Biochemist: What are the two sequences?

Structural biologist: The target is 40S ribosomal protein S24 from Dictyostelia: MADKSAVVVRTKKIMVNPLLARKQFVVEVLHPNKDRISRADITTAVAKMHTVADAKTIFVYGLQTKFGGGKSTGFGLIYDSLDLAKRFEPKYRLARAGMHTKAVTSRKQRKEKKNRLKKGKTSKK

The starting nanobody, numbered sequentially along its chain, is: QVQLQESGGGLVQPGGSLRLSCAASGSTFSSLIFGWYRQAPGKQREQVATILSSGIVIYADSVKGRFTISRDNAKNTVYLQMNSLKPEDTAVYYCNAEREYSYDPATQSWGQGTQVTVSS

Predicted starting complex, target first:
Amino acid sequence: MADKSAVVVRTKKIMVNPLLARKQFVVEVLHPNKDRISRADITTAVAKMHTVADAKTIFVYGLQTKFGGGKSTGFGLIYDSLDLAKRFEPKYRLARAGMHTKAVTSRKQRKEKKNRLKKGKTSKK
Amino acid sequence: QVQLQESGGGLVQPGGSLRLSCAASGSTFSSLIFGWYRQAPGKQREQVATILSSGIVIYADSVKGRFTISRDNAKNTVYLQMNSLKPEDTAVYYCNAEREYSYDPATQSWGQGTQVTVSS
């Protein structure tokens, strides 16, 4: 018998989208004794479930808790790399996820990534 | 550095139960992610169960509904309760720990393993 009090994350309807270099799926969270589960915790769980090396390539959106509590659903994306995520996601959505800041990008980003990876970083769009 | 020691393995008949324990020392237990992995002869090591510091649990499909991972912060111990055991569950079971925000494999800690054999 499974322990019904545990928090469980499931990913469903997994589809590979090679044009956007990502996997996409429905996220389902069963949390029978908790009011809510943070997006960060769900992202970490998805990273472990799918053996994702860099959790920054994971985006979880549209989390809504079902009436009565105990279950939440939403959507998840896993990009093939962070560079590809930054290329295909709109900048305003990346900023909402904490991955884009215009002024800091010009100064600190330059120092940190001069060490460098490069391709999308110099072209920027 | 986290040191891990597994115990509780043994020989059990099909349909039986075992409870594995993993004692952790050397770091803050409550901030770690713990997992149980297993490796059968001739196979690659596979994830069996993982428990995050948040309490989220993740199970392999092959053990879902039969195995339960848990943690006891007072005893710095992680458990794997294994019920309805099958011969295909026969393997060496390893405990694993890692820091939640580290994505560096060098920060993972592994135990030495405990043998579980399911045979009539």

Biochemist: Where is the site?

Structural biologist: It spans the target's helix from D41 to M49, the following loop, and a strand around V7 to R10. The nanobody meets it mainly through CDR2, with help from CDR3. Every structure and binding outcome here comes from a prediction model, and none is measured. Each round is compared with the template, the best design so far.

Biochemist: We begin with G55E+E98R, in CDR2 and CDR3.

Structural biologist: It is predicted to bind far worse, with no reliable pose. G55 only grazes target V7, while E98 forms a salt bridge with target K48. Arginine would turn that attraction into repulsion, though either mutation could be responsible.

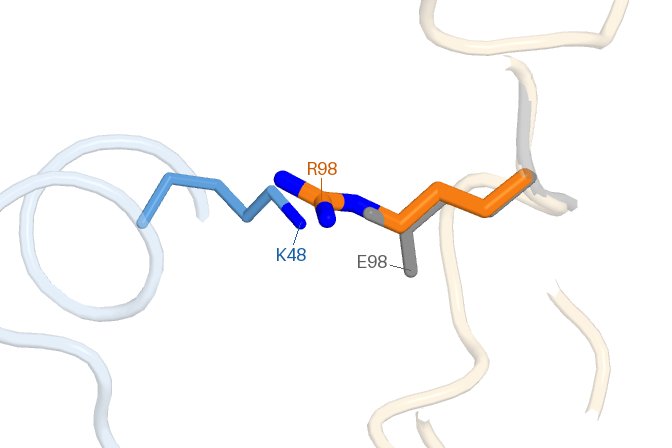
E98R laid onto the template's pose near target K48, with the old side chain gray, the new one orange and target residues blue. The close-ups each come from a single predicted structure, whose polar contacts are dashed; the text counts only contacts that most of the models share.

Biochemist: What about S54G+I56V, both in CDR2?

Structural biologist: Predicted binding is about unchanged. Glycine gives up serine's hydrogen bond to target K34 and its contact with D41. Valine keeps target V7, V9 and D41 but loses A45. Binder V57 gains backbone hydrogen bonding to target V9, so gains and losses may cancel.

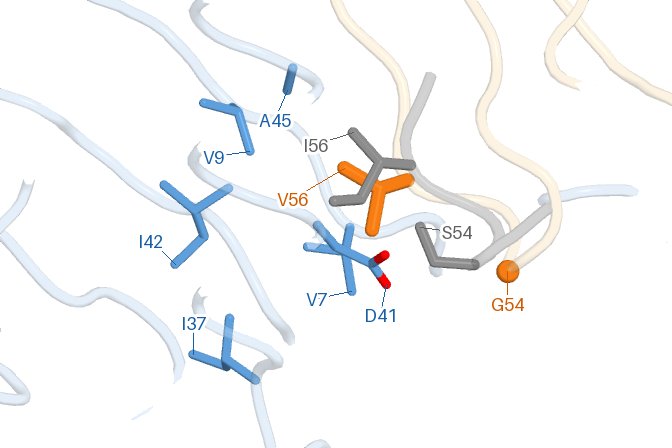
S54G+I56V, with target V7, V9, D41 and A45.

Biochemist: And I58V, further along CDR2?

Structural biologist: It is about as likely to bind, by the model. Isoleucine rests against target A45 and M49; valine keeps both and adds K48, although binder L52 and I56 lose target A45. A slightly smaller branched hydrophobe seems to serve equally well.

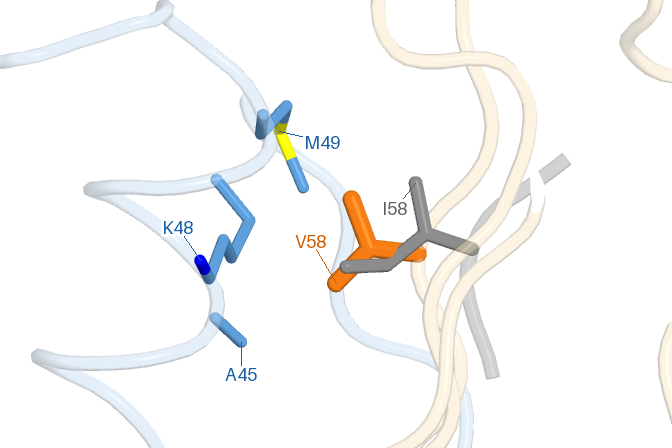
I58V, with target A45, K48 and M49.

Biochemist: What does I58R do?

Structural biologist: It is computed to be highly unfavorable, and the model cannot place the nanobody with confidence. A long, charged side chain probably suits the nonpolar patch of target A45 and M49 poorly.

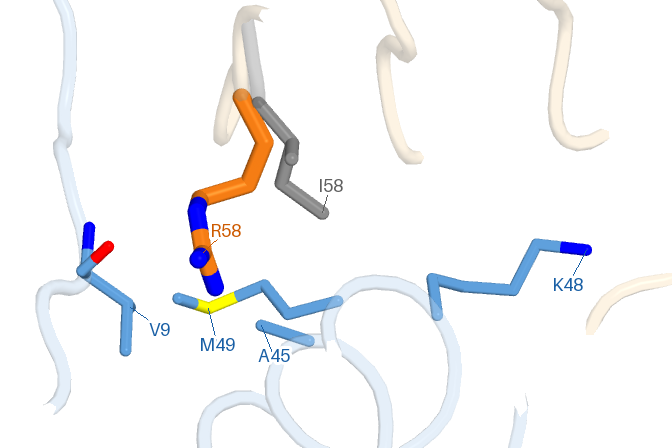
I58R on the template's pose, with target A45, K48 and M49.

Biochemist: How about L52K, also in CDR2?

Structural biologist: Predicted binding is much weaker, with no dependable pose. Leucine lies against target T44 and A45 on the helix. Lysine would likely pay to bury its charge there, even with target D41 nearby.

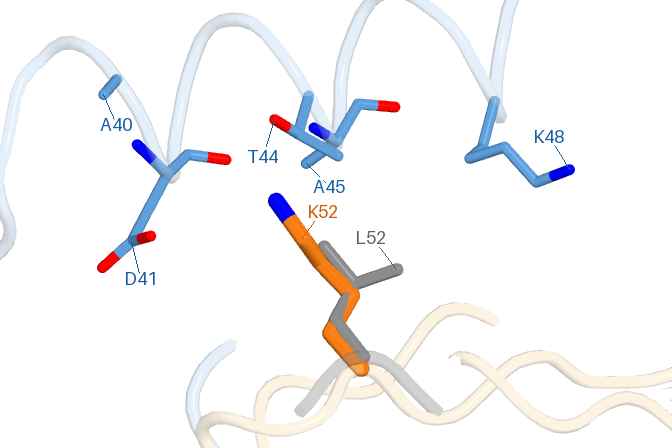
L52K on the template's pose, with target D41, T44 and A45.

Biochemist: And S54F?

Structural biologist: It is predicted to bind worse, and its placement is uncertain. Serine hydrogen-bonds to target K34 and touches D41. Glycine was tolerated in an earlier pair, so I suspect the bulky nonpolar ring at this polar spot more than the lost hydroxyl.

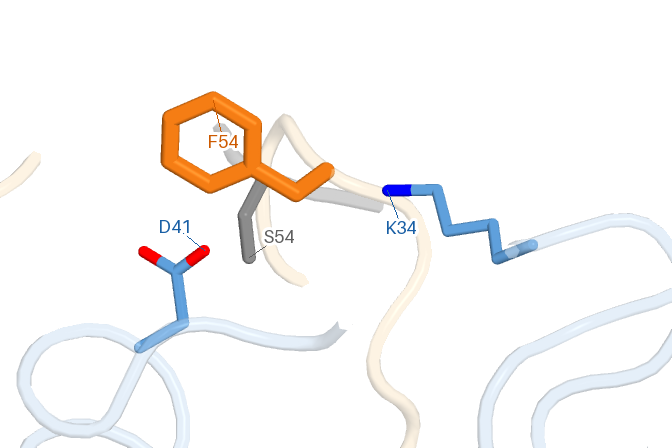
S54F, with target K34 and D41.

Biochemist: What happens with I58A+Y103F, in CDR2 and CDR3?

Structural biologist: The pair is far less likely to bind, by the model, and yields no trustworthy pose. Alanine would cover less of target A45 and M49, while phenylalanine removes the hydroxyl from a ring touching target A55. I suspect the lost packing, but the two aren't separated.

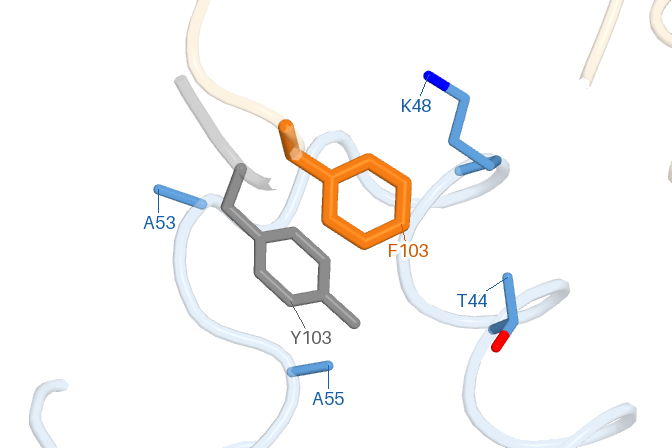
Y103F on the template's pose, with target A53 and A55.

Biochemist: And V57Y+Y103V, in the same two loops?

Structural biologist: The pair is computed to be roughly neutral. Y57 keeps valine's backbone hydrogen bonding to target V7, extends it to V9, and lies against A6, V7 and V8. V103 loses target A55, and the binder's S54 bond to target K34 and I56 contact with target A45 also go.

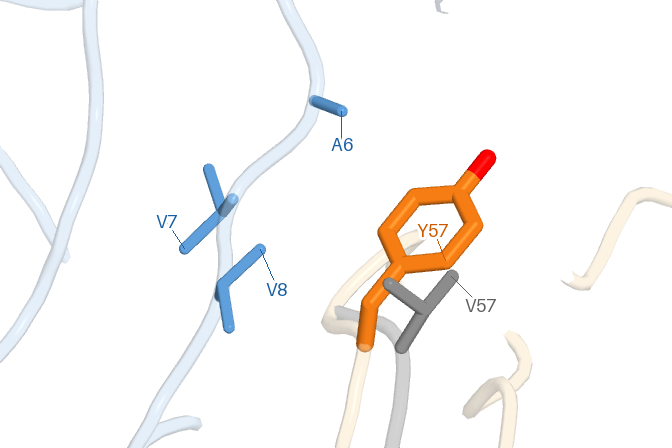
V57Y, with target A6, V7 and V8.

Biochemist: What about an acid, I58E?

Structural biologist: It is predicted to bind much more weakly, without a credible pose. Target K48 is close, but any attraction apparently cannot repay putting a carboxylate where isoleucine covers target A45 and M49.

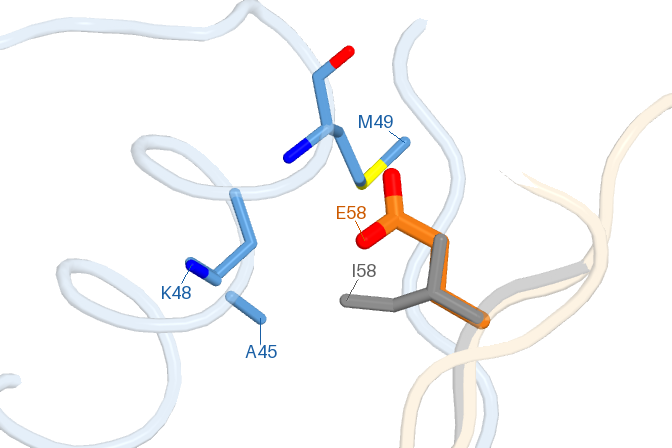
I58E on the template's pose, with target A45, K48 and M49.

Biochemist: And I58K?

Structural biologist: Predicted binding is far weaker, and again the pose is unresolved. Charges of both signs fare badly here while valine is tolerated, which suggests that target A45 and M49 need a hydrophobic partner.

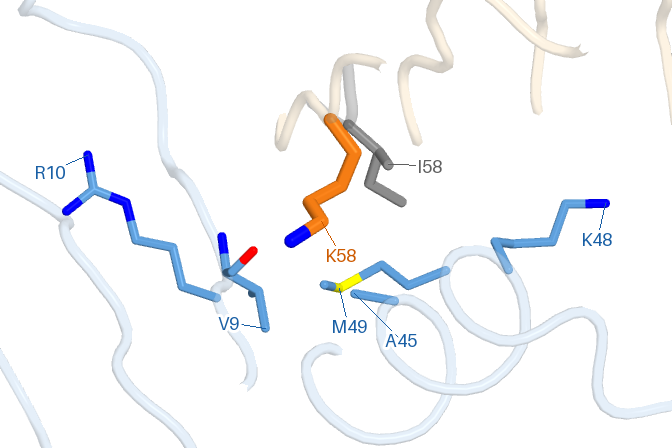
I58K on the template's pose, with target R10, A45, K48 and M49.

Biochemist: What does Y103V do alone?

Structural biologist: It is predicted to bind better, and becomes the template. Tyrosine's contact with target A55 goes, and valine finds no consistent partner. Binder V57 gains backbone bonding to target V9, while S54 loses target K34 and I56 loses target A45. Perhaps removing the ring lets the strands pair more fully. It also suggests that V57Y offset this benefit earlier.

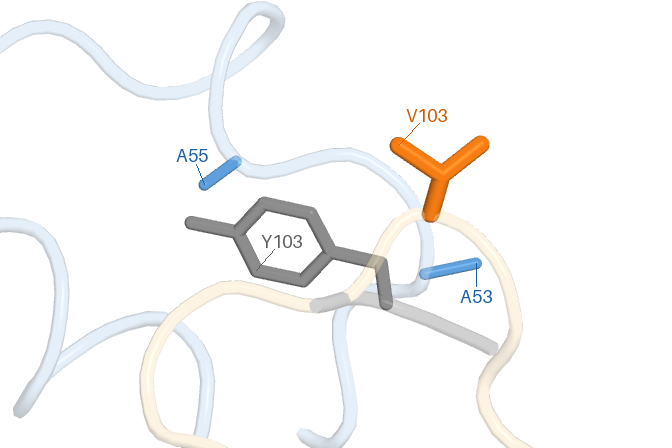
Y103V, with target A53 and A55.

Biochemist: How does I33Q+I56M fare, in CDR1 and CDR2?

Structural biologist: It is computed to be strongly unfavorable, with no reliable placement. I33 leans on target K48, and I56 fits against target V7, V9 and D41. Glutamine adds polarity and methionine swaps a branched shape for a longer, flexible one; either could disturb the packing.

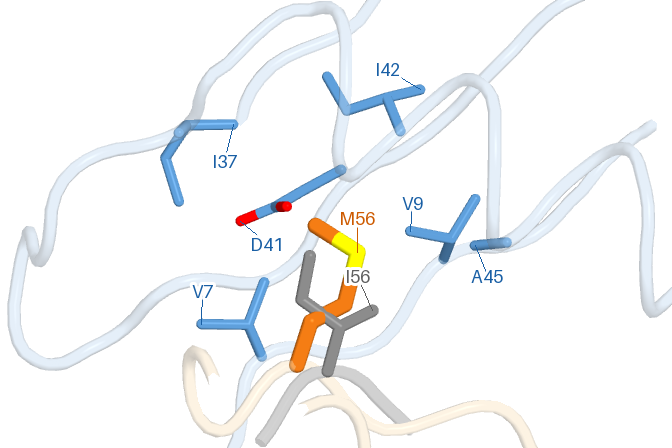
I56M, with target V7, V9 and D41.

Biochemist: And L52Q?

Structural biologist: It is much less likely to bind, by the model, which settles on no clear pose. Glutamine is uncharged yet fares like lysine, so leucine's nonpolar surface against target T44 and A45 is probably what matters.

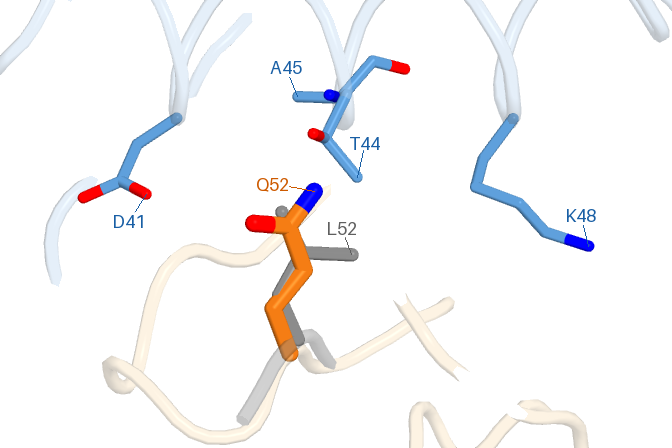
L52Q on the template's pose, with target D41, T44 and A45.

Biochemist: What about I56V by itself?

Structural biologist: It is predicted to bind more tightly, and is carried forward. Valine keeps target V7 and D41 but releases V9. Binder L52 shifts from target A45 to D41, and framework residues Y37 and Q47 reach target K48, by a hydrogen bond and by packing respectively. The shorter side chain may let the nanobody reseat. Its earlier neutral result came with S54G and Y103.

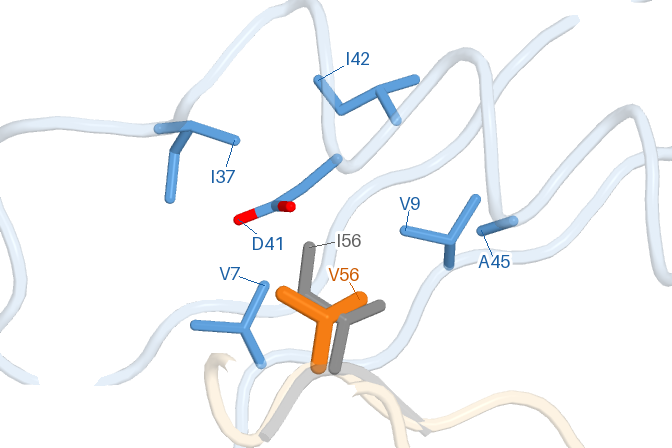
I56V, with target V7, V9 and D41.

Biochemist: And S54R?

Structural biologist: Predicted binding stays about level, so the template stands. Serine now hydrogen-bonds to target D41, and arginine replaces that with a salt bridge and packing. Binder L52 trades target D41 for A45, and V56 regains target V9. One polar link seems about as good as the other.

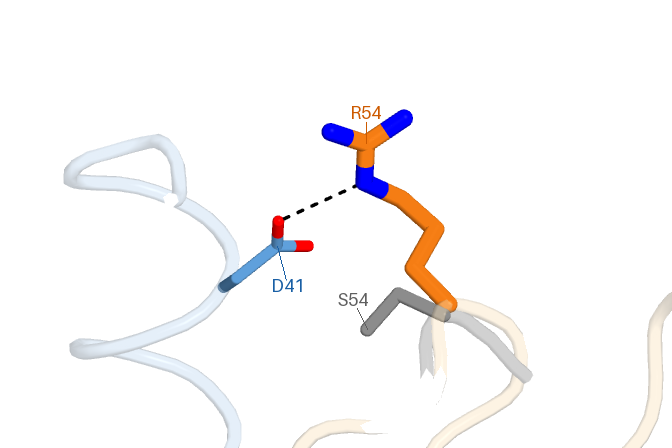
S54R, with target D41.

Biochemist: What about T50G+E100H, in CDR2 and CDR3?

Structural biologist: Predicted binding is stronger, and both mutations join the template. Threonine presses on target K48, whereas glycine hardly reaches it; binder I33 now packs against that lysine and Q47 hydrogen-bonds to it. Binder L52 regains target A45, while I58 loses target V9. Neither residue at binder position 100 makes a lasting contact, though the glutamate started out near target D41, a like charge. Room around the lysine or the lost charge could help; neither mutation is tested alone.

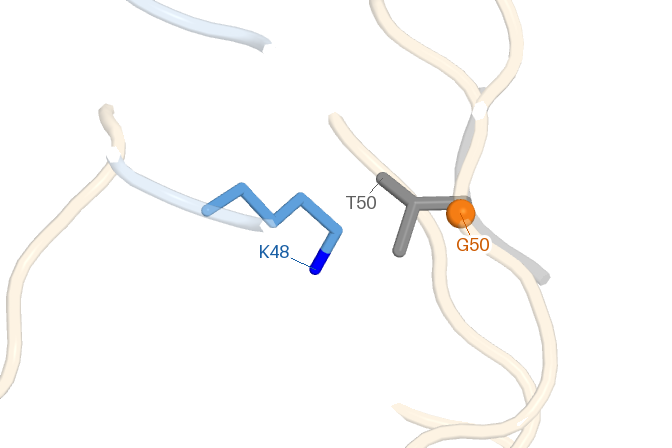
T50G, with target K48.

Biochemist: And V56A?

Structural biologist: It is predicted to bind far worse, with no convincing pose. Valine contacts target V7 and D41, and alanine is probably too small to fill that space. Trimming seems to help only as far as valine.

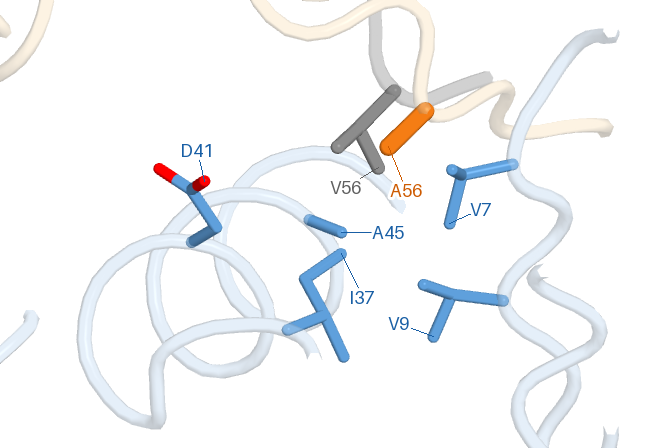
V56A, with target V7, V9 and D41.

Biochemist: Which design comes out best overall?

Structural biologist: The one carrying T50G+I56V+E100H+Y103V. It is predicted to bind far better than the start, with a confidently modelled interface: QVQLQESGGGLVQPGGSLRLSCAASGSTFSSLIFGWYRQAPGKQREQVAGILSSGVVIYADSVKGRFTISRDNAKNTVYLQMNSLKPEDTAVYYCNAERHYSVDPATQSWGQGTQVTVSS

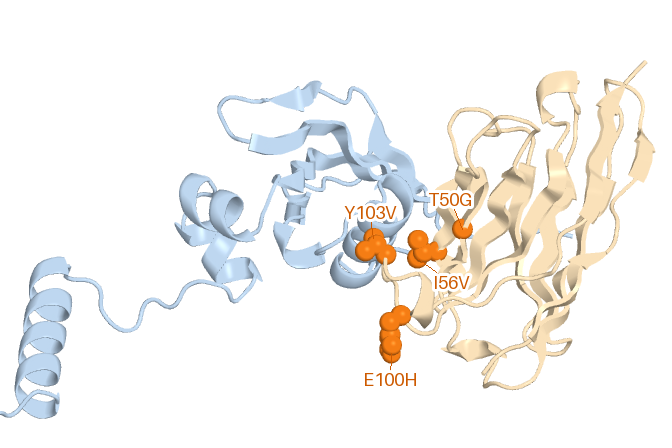
The whole final complex, with the target pale blue, the binder pale orange and side chains that differ from the start as orange spheres.

Biochemist: So what does this target want from a binder?

Structural biologist: The predictions favor a CDR2 that pairs with the target's strand, through V57's backbone, and lays hydrophobic side chains along its helix. That means leucine at binder position 52 against target T44 and A45, valine at 56 against target V7 and D41, and isoleucine or valine at 58 against target A45 and M49. At binder position 54, serine or arginine suits target D41.

In the best model, target K48 is surrounded by the binder's I33, Q47, I58, Y101 and salt-bridging E98. The predictions favor valine over tyrosine at binder position 103, where it ends up against target T51 and A53, and favor G50 with H100 as a pair.

They disfavor lysine or glutamine at binder position 52, phenylalanine at 54, alanine at 56 and charge at 58. Alanine at 58, methionine at 56 and arginine at 98 also look risky, but each appears only alongside another mutation.